# Reading an Antibody Interface: Worked Problems on an FMN-Binding Protein

The most distinctive feature of this site is a loop lysine, a positive charge that the starting antibody meets with two acids and a tryptophan. The target is a bacterial FMN-binding protein related to pyridoxamine 5'-phosphate oxidase, possibly a single domain of it. All structures and binding effects below come from computation; none has been measured in a laboratory.

Target sequence: MNEVFSILQQNPVVGFATVDEHGNPQARAFQVMLIEDGKIYFCTGSGKCVYQQIQTHPYVAFTVTSPQYVSVRVEGTTQFVDDLALKERILEKNPTVKAIYQSADNPVFKIFYLEHGKAEIFDLSTLPPKRQNFTF

Starting antibody, heavy chain (HC) and light chain (LC): VH: QVQLQQPGTELVNPGASLKMSCKTSGYTFTHYYIHWVKQTPGQGLEWIGAILAKHGEISYSQKFKGKATLTTDTSSSTAYMQLSSLTSEDSAVYYCARRYYNSFKYWGQGTSVTVSS VL: QIVLTQSPSSLAVSVGEKVTLSCKSSQSLDSGIEGDTLLAWYQQKSGRSPKLLLHWAGTRASGVPDRFTGSGSGTDFTLTISSVKAEDLAVYYCQQNLTMVKTFGGGTKLEIK

A model of the two together, with the target as the first chain:
């Protein structure tokens, strides 16, 4: 899993997939905010469709491919956390998040994470390509 | 229901200072920035700055540093903007606004300031 | 500071016509945080406060009619009014939300013939 975390830290903008109320796939870019204690953190707002999708169907997946053609896929169950100190740390480290949500006390500002699931590294930078699987 | 209330008009002399209010209701005052926006005929909307009461965090547009001073009174849920050394160029409508999410959803009705000798 | 340039500065159209307004940013307004493009559009009628029309480049605010649509990403954005009504007489502003220091475009005045 440390290899997965390293790739995500170097390539934090991922394609993030959810399931809507009709069972249809939905996707958008999400940025990994923080990786800490085996948890991969993201943020969103409570007024967005993706927030309702995750609340209704918390099993999600995301992927990123580095410029060197190393791909990571992660899937797992999300949990929201209401942690003011964590929100303040995210705002301090991420000026764009601060510009969007402005205050850790903003009730629309939501933090969630994946702690358990499956991950895959698919490394196309080598011949033959290499594949590694993880459970976390 | 979120509301921002501003005085309607202010007539002031050149060289004076003016402190205008933005009284808020319908939300937790300390959780959101209050933003200030200047509007002149022909120049449109200009962002002045913003203040967050909880931590005293203030951000100014470079153009308005030294001209505008932002303060708050948490006990009355009121934000203030003081304009110093008024000239005819300060004659404008001044709005306070609060964001919902990433947009200015809530606006005061504006304070029309006329600087005349 | 991010500069927004709106065009045209003004135009006059008849009721029922299609109108397209332009806003160009000096830098990309795309955000990787949540996949949003951080541009808003406001309508301001004479003597009134600005009213939020669109946010995230193309998402209508609550209560905004379907004839208002927005598009664009990166640096180039448009607001389209598919069939103009007399009540659409206003000045239209774009505004970037990527940075703490906010900036507005110069506005486009829409007049109805």
């Amino acid at each position: 899993m440390n290899e997965v975390f390293s790739i995500l830290q170097q390539n934090p903008v991922v394609g993030f997939a959810t399931v809507d109320e009709h069972g249809n796939p939905q996707a958008r870019a999400f940025q990994v905010m923080l990786i800490e204690d085996g948890k991969i953190y993201f943020c969103t707002g409570s007024g967005k469709c993706v927030y309702q999708q995750i609340q209704t169907h918390p099993y999600v997946a995301f992927t990123v491919t580095s410029p060197q053609y190393v791909s990571v896929r992660v899937e797992g169950t999300t949990q929201f956390v209401d942690d003011l100190a964590l929100k303040e740390r995210i705002l301090e480290k991420n000026p764009t998040v601060k510009a969007i949500y402005q205050s850790a006390d903003n009730p629309v500002f939501k933090i969630f994470y994946l702690e358990h699931g499956k991950a895959e590294i698919f490394d196309l930078s080598t011949l033959p390509p290499k594949r590694q699987n993880f459970t976390f | 229901q979120v509301q921002l209330q501003q005085p309607g008009t202010e007539l002031v002399n050149p060289g004076a200072s003016l402190k205008m209010s933005c009284k808020t209701s319908g939300y937790t005052f300390t959780h959101y920035y209050i933003h200030w926006v200047k509007q002149t005929p022909g120049q449109g909307l200009e962002w002045i700055g913003a203040i967050l009461a909880k931590h005293g965090e203030i951000s100014y547009s470079q153009k308005f540093k030294g001209k505008a001073t932002l303060t708050t009174d948490t006990s009355s849920s009121t934000a203030y903007m003081q304009l110093s050394s008024l000239t005819s160029e300060d004659s404008a409508v001044y709005y306070c606004a609060r964001r919902y999410y990433n947009s200015f959803k809530y606006w005061g009705q504006g304070t029309s300031v006329t600087v005349s000798s | 500071q991010i500069v927004l340039t709106q065009s045209p500065s003004s135009l006059a159209v008849s009721v029922g016509e299609k109108v397209t307004l332009s806003c160009k940013s000096s830098q990309s307004l795309d955000s990787g945080i949540e996949g949003d493009t951080l541009l808003a559009w406001y309508q301001q009628k004479s003597g009134r406060s600005p009213k939020l029309l669109l946010h995230w480049a193309g998402t209508r605010a609550s209560g905004v009619p379907d004839r208002f649509t927005g598009s664009g990403s990166g640096t180039d954005f448009t607001l389209t009014i598919s069939s103009v009504k007399a009540e659409d007489l206003a000045v239209y502003y774009c505004q970037q939300n990527l940075t703490m220091v906010k900036t507005f475009g110069g506005g486009t005045k829409l007049e109805i013939k």

Residues are numbered sequentially along each chain as shown. The lysine is target Lys48. LC Glu34 and LC Asp36 form salt bridges with it, and LC Trp56 lies against it. The LC CDR-L1 loop also runs beside target strand residues Ala29 and Gln31, pairing backbone to backbone. The HC covers the end of a target helix (Lys98 to Tyr101) and the loop after it (Gln102 to Val108).

Each trial modifies the incumbent, the best design so far. The starting antibody is the first incumbent.

## Trial 1: HC p.Asn102Ser

Problem: In CDR-H3, HC p.Asn102Ser replaces an amide side chain with a smaller hydroxyl. How does predicted binding respond?

Solution: The substitution is predicted to improve binding, and it is carried forward. HC Asn102 rests against target Ile100, while HC Ser102 makes only slight contact there. Elsewhere, LC Met100 gains contact with target Gln102. A smaller polar group beside a greasy isoleucine may cost little, but the contacts do not fully account for the gain.

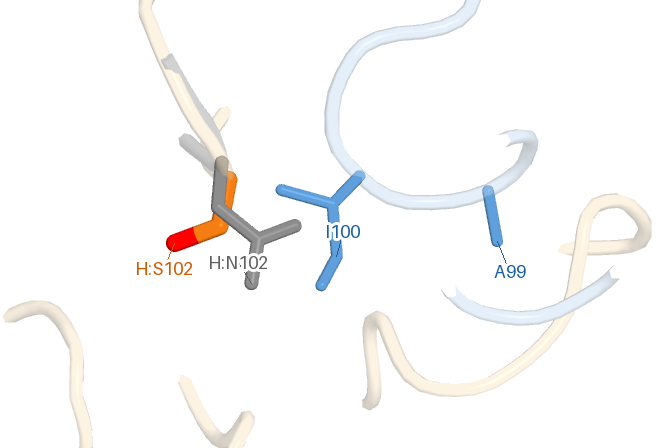
Close-up of HC p.Asn102Ser with target Ala99 and Ile100; the old side chain is gray, the new one orange and the target's residues blue. Throughout, dashed lines are the polar contacts of just the one model drawn; the text counts only contacts that most of the models share.

## Trial 2: LC p.Met100Leu

Problem: LC p.Met100Leu, in CDR-L3, exchanges one nonpolar side chain for a shorter, branched one. Is that a neutral swap?

Solution: It is not: predicted affinity is lower, and the incumbent stays. LC Met100 sits against target Gln102; LC Leu100 loses that contact and only grazes target Ala99. HC Arg99 gains a side-chain hydrogen bond to the backbone of target Ala99, without rescuing the result. The likely reason is reach, since leucine is shorter than methionine.

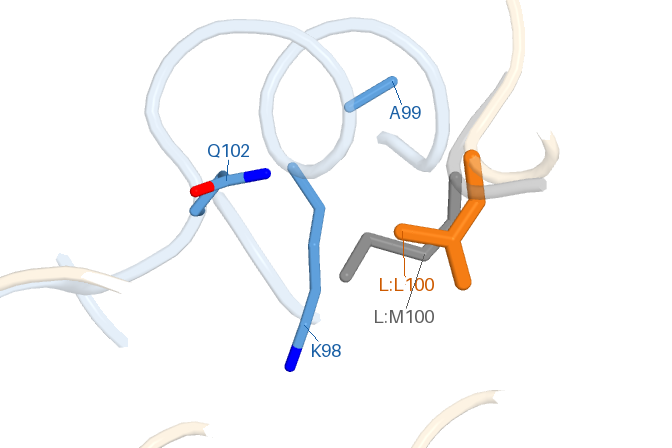
Close-up of LC p.Met100Leu with target Lys98, Ala99 and Gln102.

## Trial 3: LC p.Glu34Asp

Problem: LC p.Glu34Asp, in CDR-L1, keeps the negative charge but shortens the side chain. Is charge alone enough?

Solution: The substitution is predicted to impair binding and is not kept. LC Glu34 has a salt bridge with target Lys48, hydrogen bonds to Thr44, Tyr101 and the backbone of Gly45, and contact with Phe30. LC Asp34 keeps the salt bridge, the Thr44 bond and the Phe30 contact, but loses Tyr101 and Gly45. The shorter acid probably cannot serve all these partners at once.

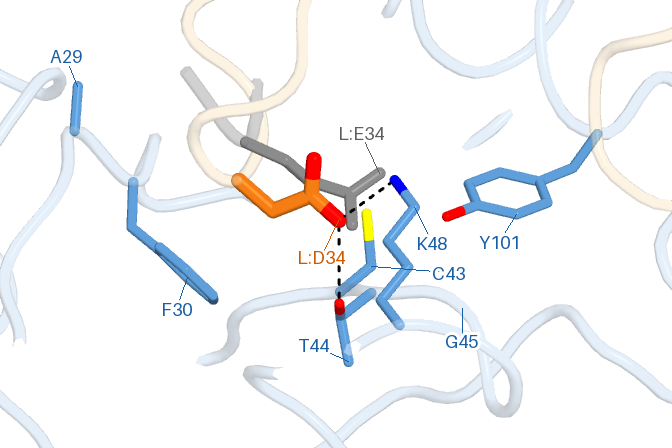
Close-up of LC p.Glu34Asp with target Ala29, Phe30, Cys43, Thr44, Gly45, Lys48 and Tyr101.

## Trial 4: HC p.Tyr101Ala + LC p.Ser31Gln

Problem: HC p.Tyr101Ala strips an aromatic side chain from CDR-H3, while LC p.Ser31Gln lengthens a polar one in CDR-L1. What does the pair do?

Solution: Predicted affinity is much lower, so neither substitution is retained. HC Tyr101 lies against target Gly45, Gly47 and Val108, and its side chain hydrogen-bonds to the backbone of Gly47. LC Ser31 has only a faint contact with target Thr96. The variant's binding position is not predicted reliably, so its new contacts cannot be read. Losing the large aromatic group is the likelier cause, but the pair does not prove it.

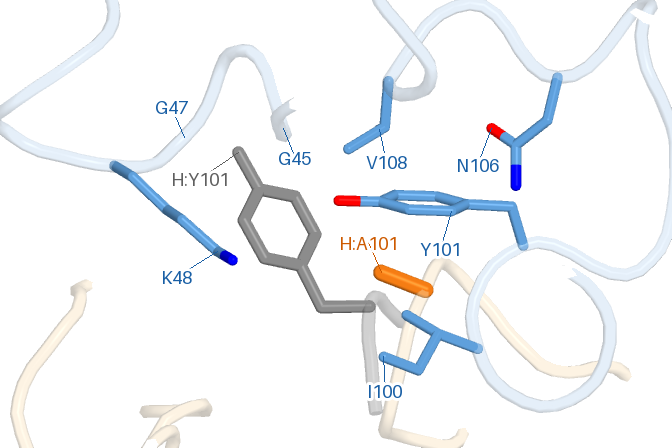
Close-up of HC p.Tyr101Ala with target Gly45, Gly47, Lys48, Ile100, Tyr101, Asn106 and Val108.

## Trial 5: HC p.His31Ser + LC p.Glu34Asp

Problem: LC p.Glu34Asp returns, now joined by HC p.His31Ser in CDR-H1. Can the second substitution offset the first?

Solution: No; the pair is predicted to impair binding, and the incumbent is unchanged. HC Ser31 keeps the contact with target Asp105 that HC His31 makes, and its backbone adds a hydrogen bond to Ser103. LC Asp34 again lacks the bonds to target Tyr101 and the Gly45 backbone. The shortened acid may explain the loss, as it is also unfavorable alone, but the serine's own effect remains unknown.

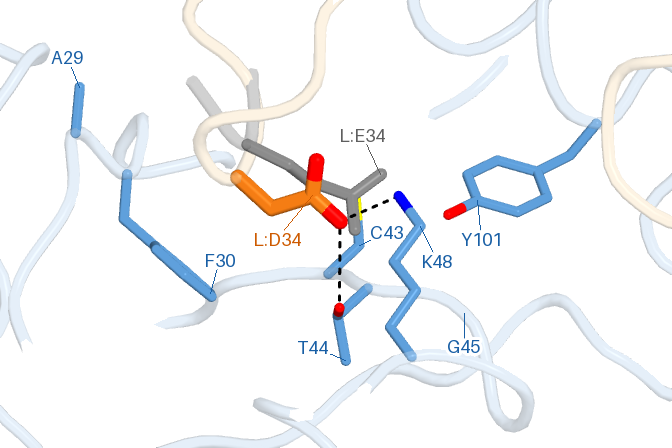
Close-up of LC p.Glu34Asp, from the paired trial, with target Ala29, Phe30, Cys43, Thr44, Gly45, Lys48 and Tyr101.

## Trial 6: LC p.Glu34Gln

Problem: LC p.Glu34Gln preserves the side chain's length but removes its charge. Which matters more here?

Solution: Predicted affinity is much lower, a heavier loss than aspartate brings, and the substitution is dropped. LC Glu34 pairs its negative charge with target Lys48 and also reaches Thr44 and Tyr101. With LC Gln34 the model no longer settles on a dependable placement, so individual lost contacts cannot be listed. The simplest inference is that a neutral amide cannot replace the salt bridge to the lysine.

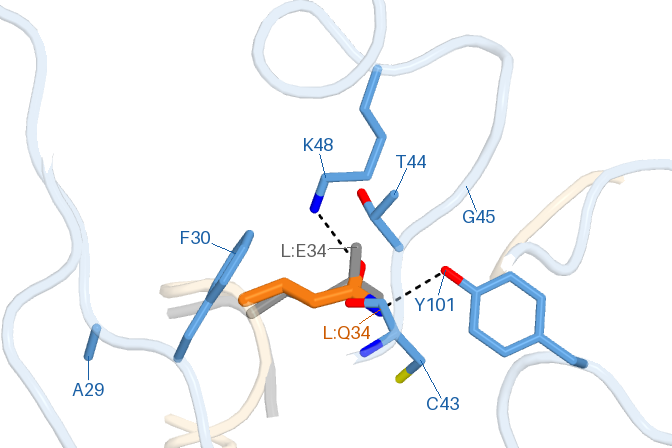
Close-up of LC p.Glu34Gln with target Ala29, Phe30, Cys43, Thr44, Gly45, Lys48 and Tyr101.

## Trial 7: HC p.Tyr33Asn + HC p.Tyr101Thr

Problem: HC p.Tyr33Asn in CDR-H1 and HC p.Tyr101Thr in CDR-H3 each replace a tyrosine with a small polar residue. Can the interface spare both rings?

Solution: The pair is predicted to impair binding severely, and the incumbent stands. HC Tyr33 covers target Gln102, while HC Tyr101 touches Gly45, Gly47 and Val108 and bonds to the Gly47 backbone. The altered complex has no trustworthy predicted arrangement. Small polar groups probably cannot fill the space of two aromatic rings, though the trial does not show which loss weighs more.

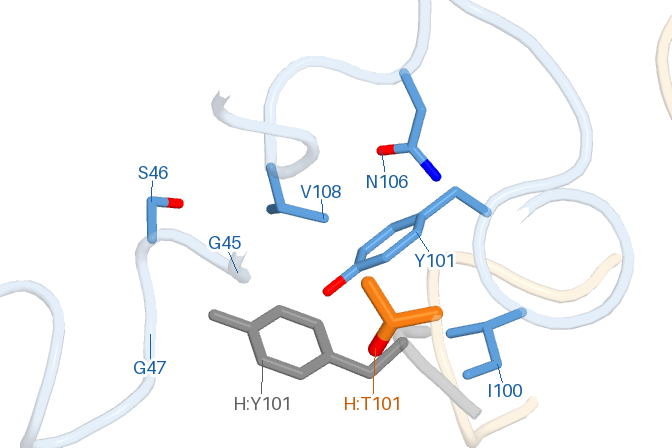
Close-up of HC p.Tyr101Thr with target Gly45, Ser46, Gly47, Ile100, Tyr101, Asn106 and Val108.

## Trial 8: LC p.Ile33Val + LC p.Leu38His

Problem: In CDR-L1, LC p.Ile33Val trims a nonpolar side chain and LC p.Leu38His introduces a polar ring. Does the greasy patch tolerate this?

Solution: Predicted affinity is lower, and the pair is not adopted. LC Val33 keeps its backbone pairing with target Gln31 and its contacts with Thr96, Val97 and Ile100, but loses side-chain contact with Gln31. LC His38 still touches Ile100, as LC Leu38 does. LC Met100 also loses Gln102. Reduced nonpolar bulk and added polarity may both hurt; their shares are not separated.

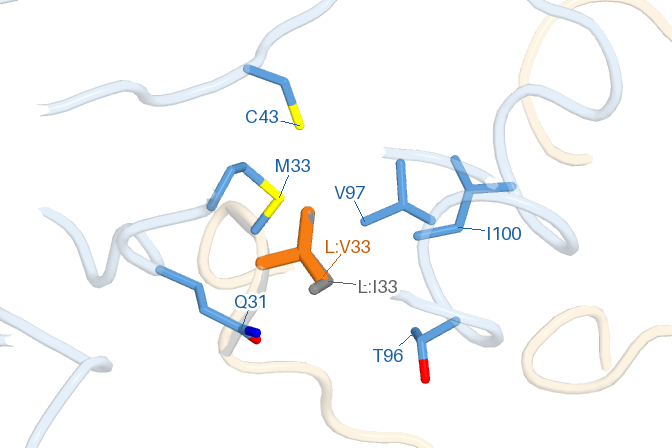
Close-up of LC p.Ile33Val with target Gln31, Met33, Cys43, Thr96, Val97 and Ile100.

## Trial 9: HC p.His31Ser + LC p.Ala61Ile

Problem: HC p.His31Ser is now paired with LC p.Ala61Ile, which enlarges a nonpolar residue in CDR-L2. What follows?

Solution: The pair is predicted to impair binding by a large margin, so the incumbent remains. HC His31 leans on target Asp105; HC Ser31 hydrogen-bonds to that residue and, through its backbone, to Ser103. LC residue 61 has no lasting target contact before or after. LC Met100 does lose Gln102, but HC Arg99 gains contact there. These changes do not explain so large a loss.

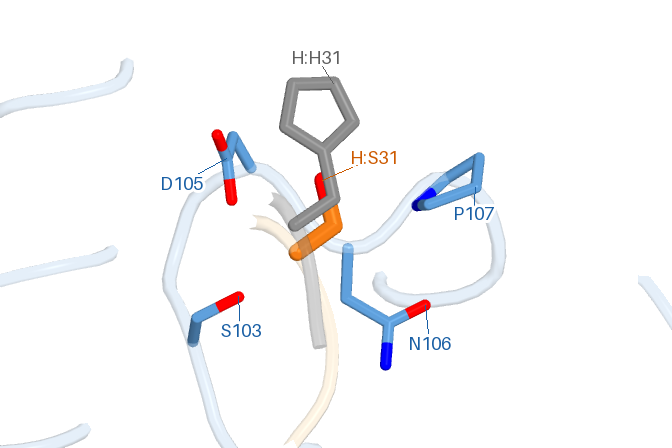
Close-up of HC p.His31Ser with target Ser103, Asp105, Asn106 and Pro107.

## Trial 10: HC p.His35Leu + HC p.Glu57Asp

Problem: HC p.His35Leu makes a CDR-H1 position nonpolar, and HC p.Glu57Asp shortens an acid in CDR-H2. Which contacts survive?

Solution: Predicted affinity is much lower, and both substitutions are discarded. HC His35 hydrogen-bonds to target Gln102, whereas HC Leu35 has no stable target contact. HC Asp57 retains the salt bridge that HC Glu57 makes with target Lys98. Leucine's inability to hydrogen-bond through its side chain is therefore the more probable problem, but neither substitution is tested alone.

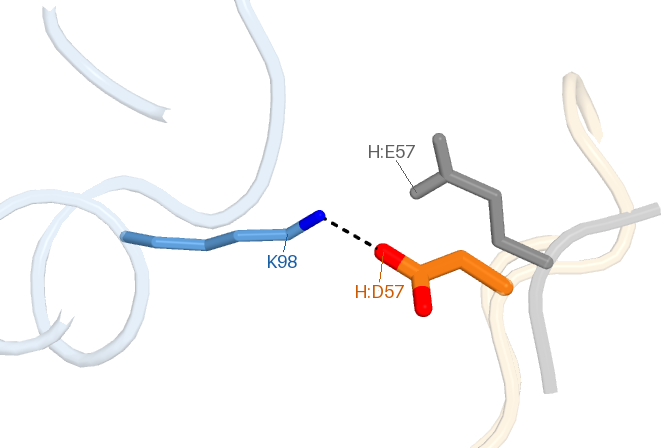
Close-up of HC p.Glu57Asp with target Lys98.

## Trial 11: HC p.Tyr33Arg

Problem: HC p.Tyr33Arg replaces an aromatic ring in CDR-H1 with a long, positively charged chain. Can arginine take over?

Solution: It cannot, according to the model: the substitution is predicted to impair binding strongly and is rejected. HC Tyr33 lies against target Gln102. With HC Arg33, the predicted position of the binder becomes unreliable, leaving no sound contacts to compare. A plausible reason is that a flexible charged chain does not replace the broad surface of an aromatic ring.

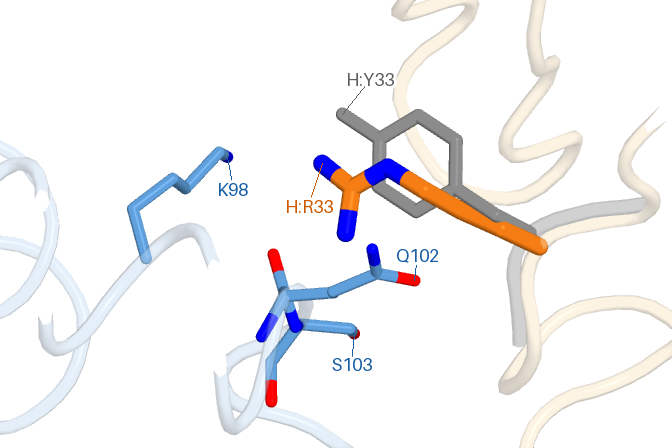
Close-up of HC p.Tyr33Arg, with the variant laid onto the earlier design's pose, and target Lys98, Gln102 and Ser103.

## Trial 12: HC p.Arg99Ala + LC p.Gly35Ser

Problem: HC p.Arg99Ala removes a long charged side chain from CDR-H3, while LC p.Gly35Ser adds a small hydroxyl in CDR-L1. Is this a loss or a gain?

Solution: Predicted affinity is higher, and the pair becomes part of the new incumbent. HC Arg99 has only weak contacts with target Ala99, Ile100 and Gln102, so little is given up. LC Ser35 keeps the backbone pairing with Ala29, adds a side-chain hydrogen bond to that residue's backbone, and touches Arg28. HC Ser102 also gains contact and backbone pairing with Ile100. The added polar contact may help, but the credit cannot be divided.

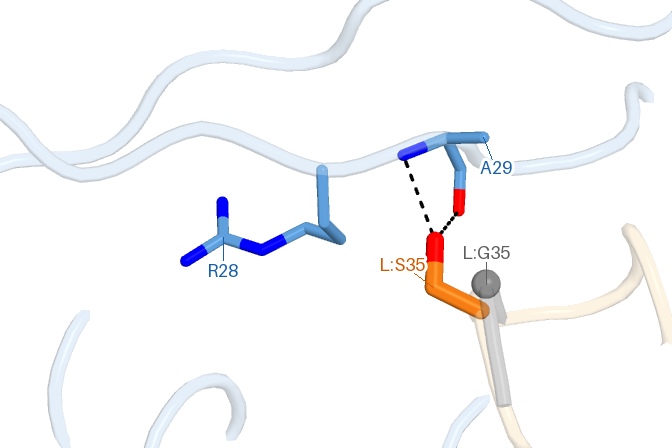
Close-up of LC p.Gly35Ser with target Arg28 and Ala29.

## Trial 13: LC p.Glu34Asp

Problem: LC p.Glu34Asp is tried alone on the new incumbent. Does the altered background change the answer?

Solution: The substitution is again predicted to impair binding, and the glutamate is kept. Here LC Glu34 contacts target Phe30, Thr44 and Lys48, with a hydrogen bond to Thr44 and a salt bridge to Lys48. LC Asp34 preserves the salt bridge and gains a bond to Tyr101, but loses Thr44. Shorter reach remains the likely handicap.

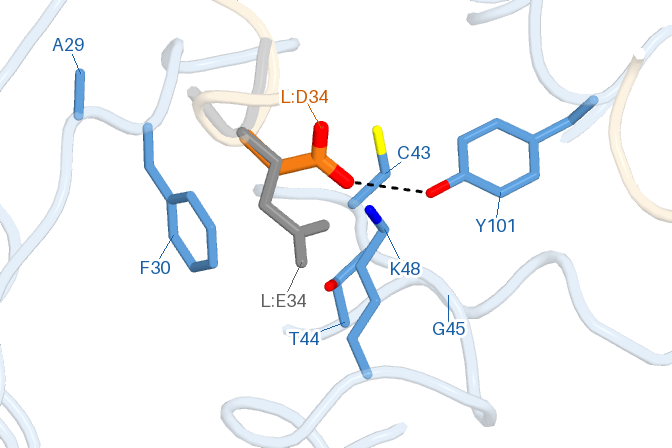
Close-up of LC p.Glu34Asp on the later incumbent, with target Ala29, Phe30, Cys43, Thr44, Gly45, Lys48 and Tyr101.

## Trial 14: HC p.Tyr33Phe + LC p.Gly32Pro

Problem: HC p.Tyr33Phe removes a hydroxyl but keeps the ring, and LC p.Gly32Pro puts a rigid nonpolar residue in CDR-L1. What is the net effect?

Solution: The pair is predicted to improve binding, and both substitutions are carried forward. HC Phe33 gives up its predecessor's hydrogen bond and contact with target Lys98 but still covers Gln102. LC Pro32 keeps the backbone pairing with Gln31 and gains contact with Val13. Contacts from HC His55 to Glu88 and LC Ile33 to Ile100 disappear. The new nonpolar contact may compensate, though neither substitution can claim the gain.

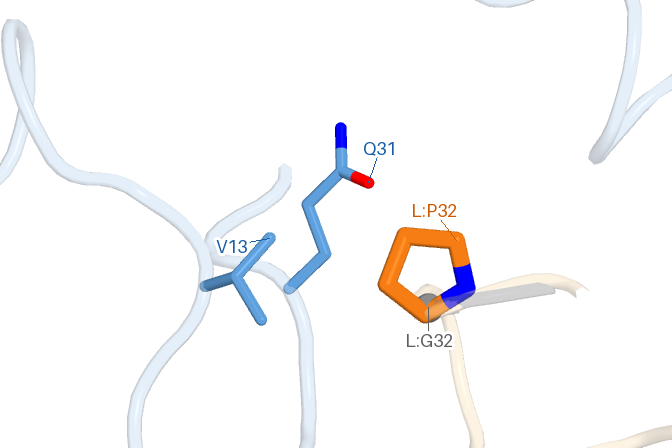
Close-up of LC p.Gly32Pro with target Val13 and Gln31.

## Trial 15: HC p.Ala99His

Problem: HC p.Ala99His restores a larger side chain to CDR-H3. Does filling this space pay?

Solution: Predicted affinity is essentially unchanged, so the incumbent keeps its alanine. HC Ala99 barely meets target Gln102, whereas HC His99 makes fuller contact with it. HC Leu52, however, loses its contact with Ser103. The gain and loss may roughly cancel.

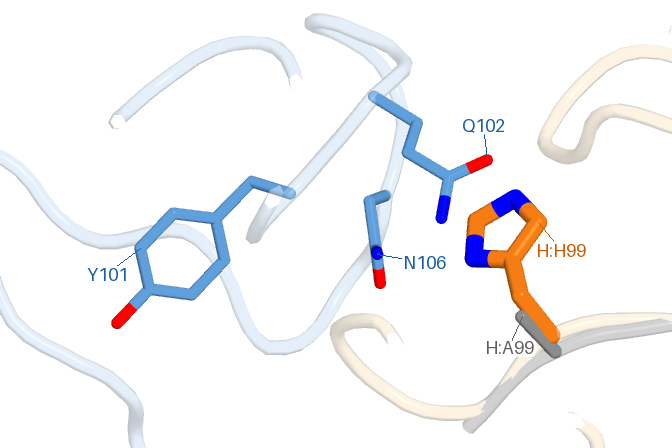
Close-up of HC p.Ala99His with target Tyr101, Gln102 and Asn106.

## The Best Design

The best design overall is the one reached in trial 14. It carries HC p.Tyr33Phe, p.Arg99Ala and p.Asn102Ser with LC p.Gly32Pro and p.Gly35Ser, and its predicted affinity is much higher than that of the starting antibody.

Final sequence: VH: QVQLQQPGTELVNPGASLKMSCKTSGYTFTHYFIHWVKQTPGQGLEWIGAILAKHGEISYSQKFKGKATLTTDTSSSTAYMQLSSLTSEDSAVYYCARAYYSSFKYWGQGTSVTVSS VL: QIVLTQSPSSLAVSVGEKVTLSCKSSQSLDSPIESDTLLAWYQQKSGRSPKLLLHWAGTRASGVPDRFTGSGSGTDFTLTISSVKAEDLAVYYCQQNLTMVKTFGGGTKLEIK

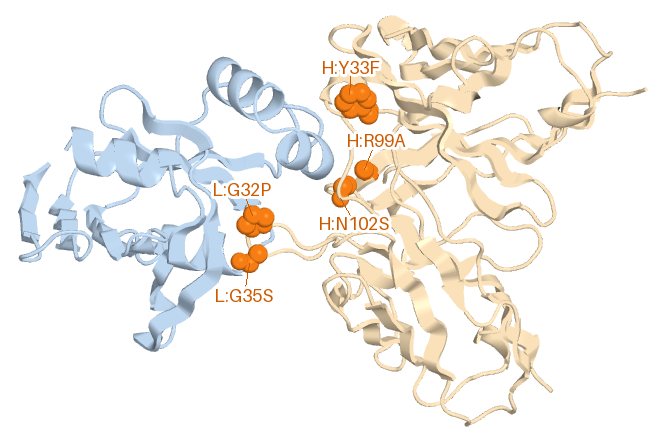
The whole final complex, with the target in pale blue, the binder in pale orange and the side chains that differ from the start as orange spheres.

## What This Target Wants from a Binder

The clearest lesson concerns target Lys48. The predictions favor glutamate at LC 34, with both its charge and its length: aspartate is worse each time it is tried, and neutral glutamine is much worse. LC Asp36 and LC Trp56 also engage this lysine, but they are never varied.

Around target Gln102, the predictions favor an aromatic ring at HC 33. Arginine alone is strongly unfavorable, asparagine fails in a pair, and phenylalanine appears in a successful one. Methionine is preferred to leucine at LC 100. Histidine at HC 35 looks useful for its hydrogen bond, though its replacement is tested only alongside another change.

HC Tyr101 probably needs its large aromatic side chain near target Gly45, Gly47 and Val108, since both pairs that remove it do very badly. Serine is favored over asparagine at HC 102, while HC 99 accepts alanine or histidine about equally.

Along the target strands, proline at LC 32 and serine at LC 35 are promising but unproven individually. Keeping LC 33 and LC 38 nonpolar is a reasonable, equally tentative choice. Histidine at HC 31 is also the cautious option, because both pairs containing serine there do worse.

The predictions therefore advise against neutralizing or shortening the acid that meets Lys48, placing arginine at HC 33, or trading the HC tyrosines for small polar residues.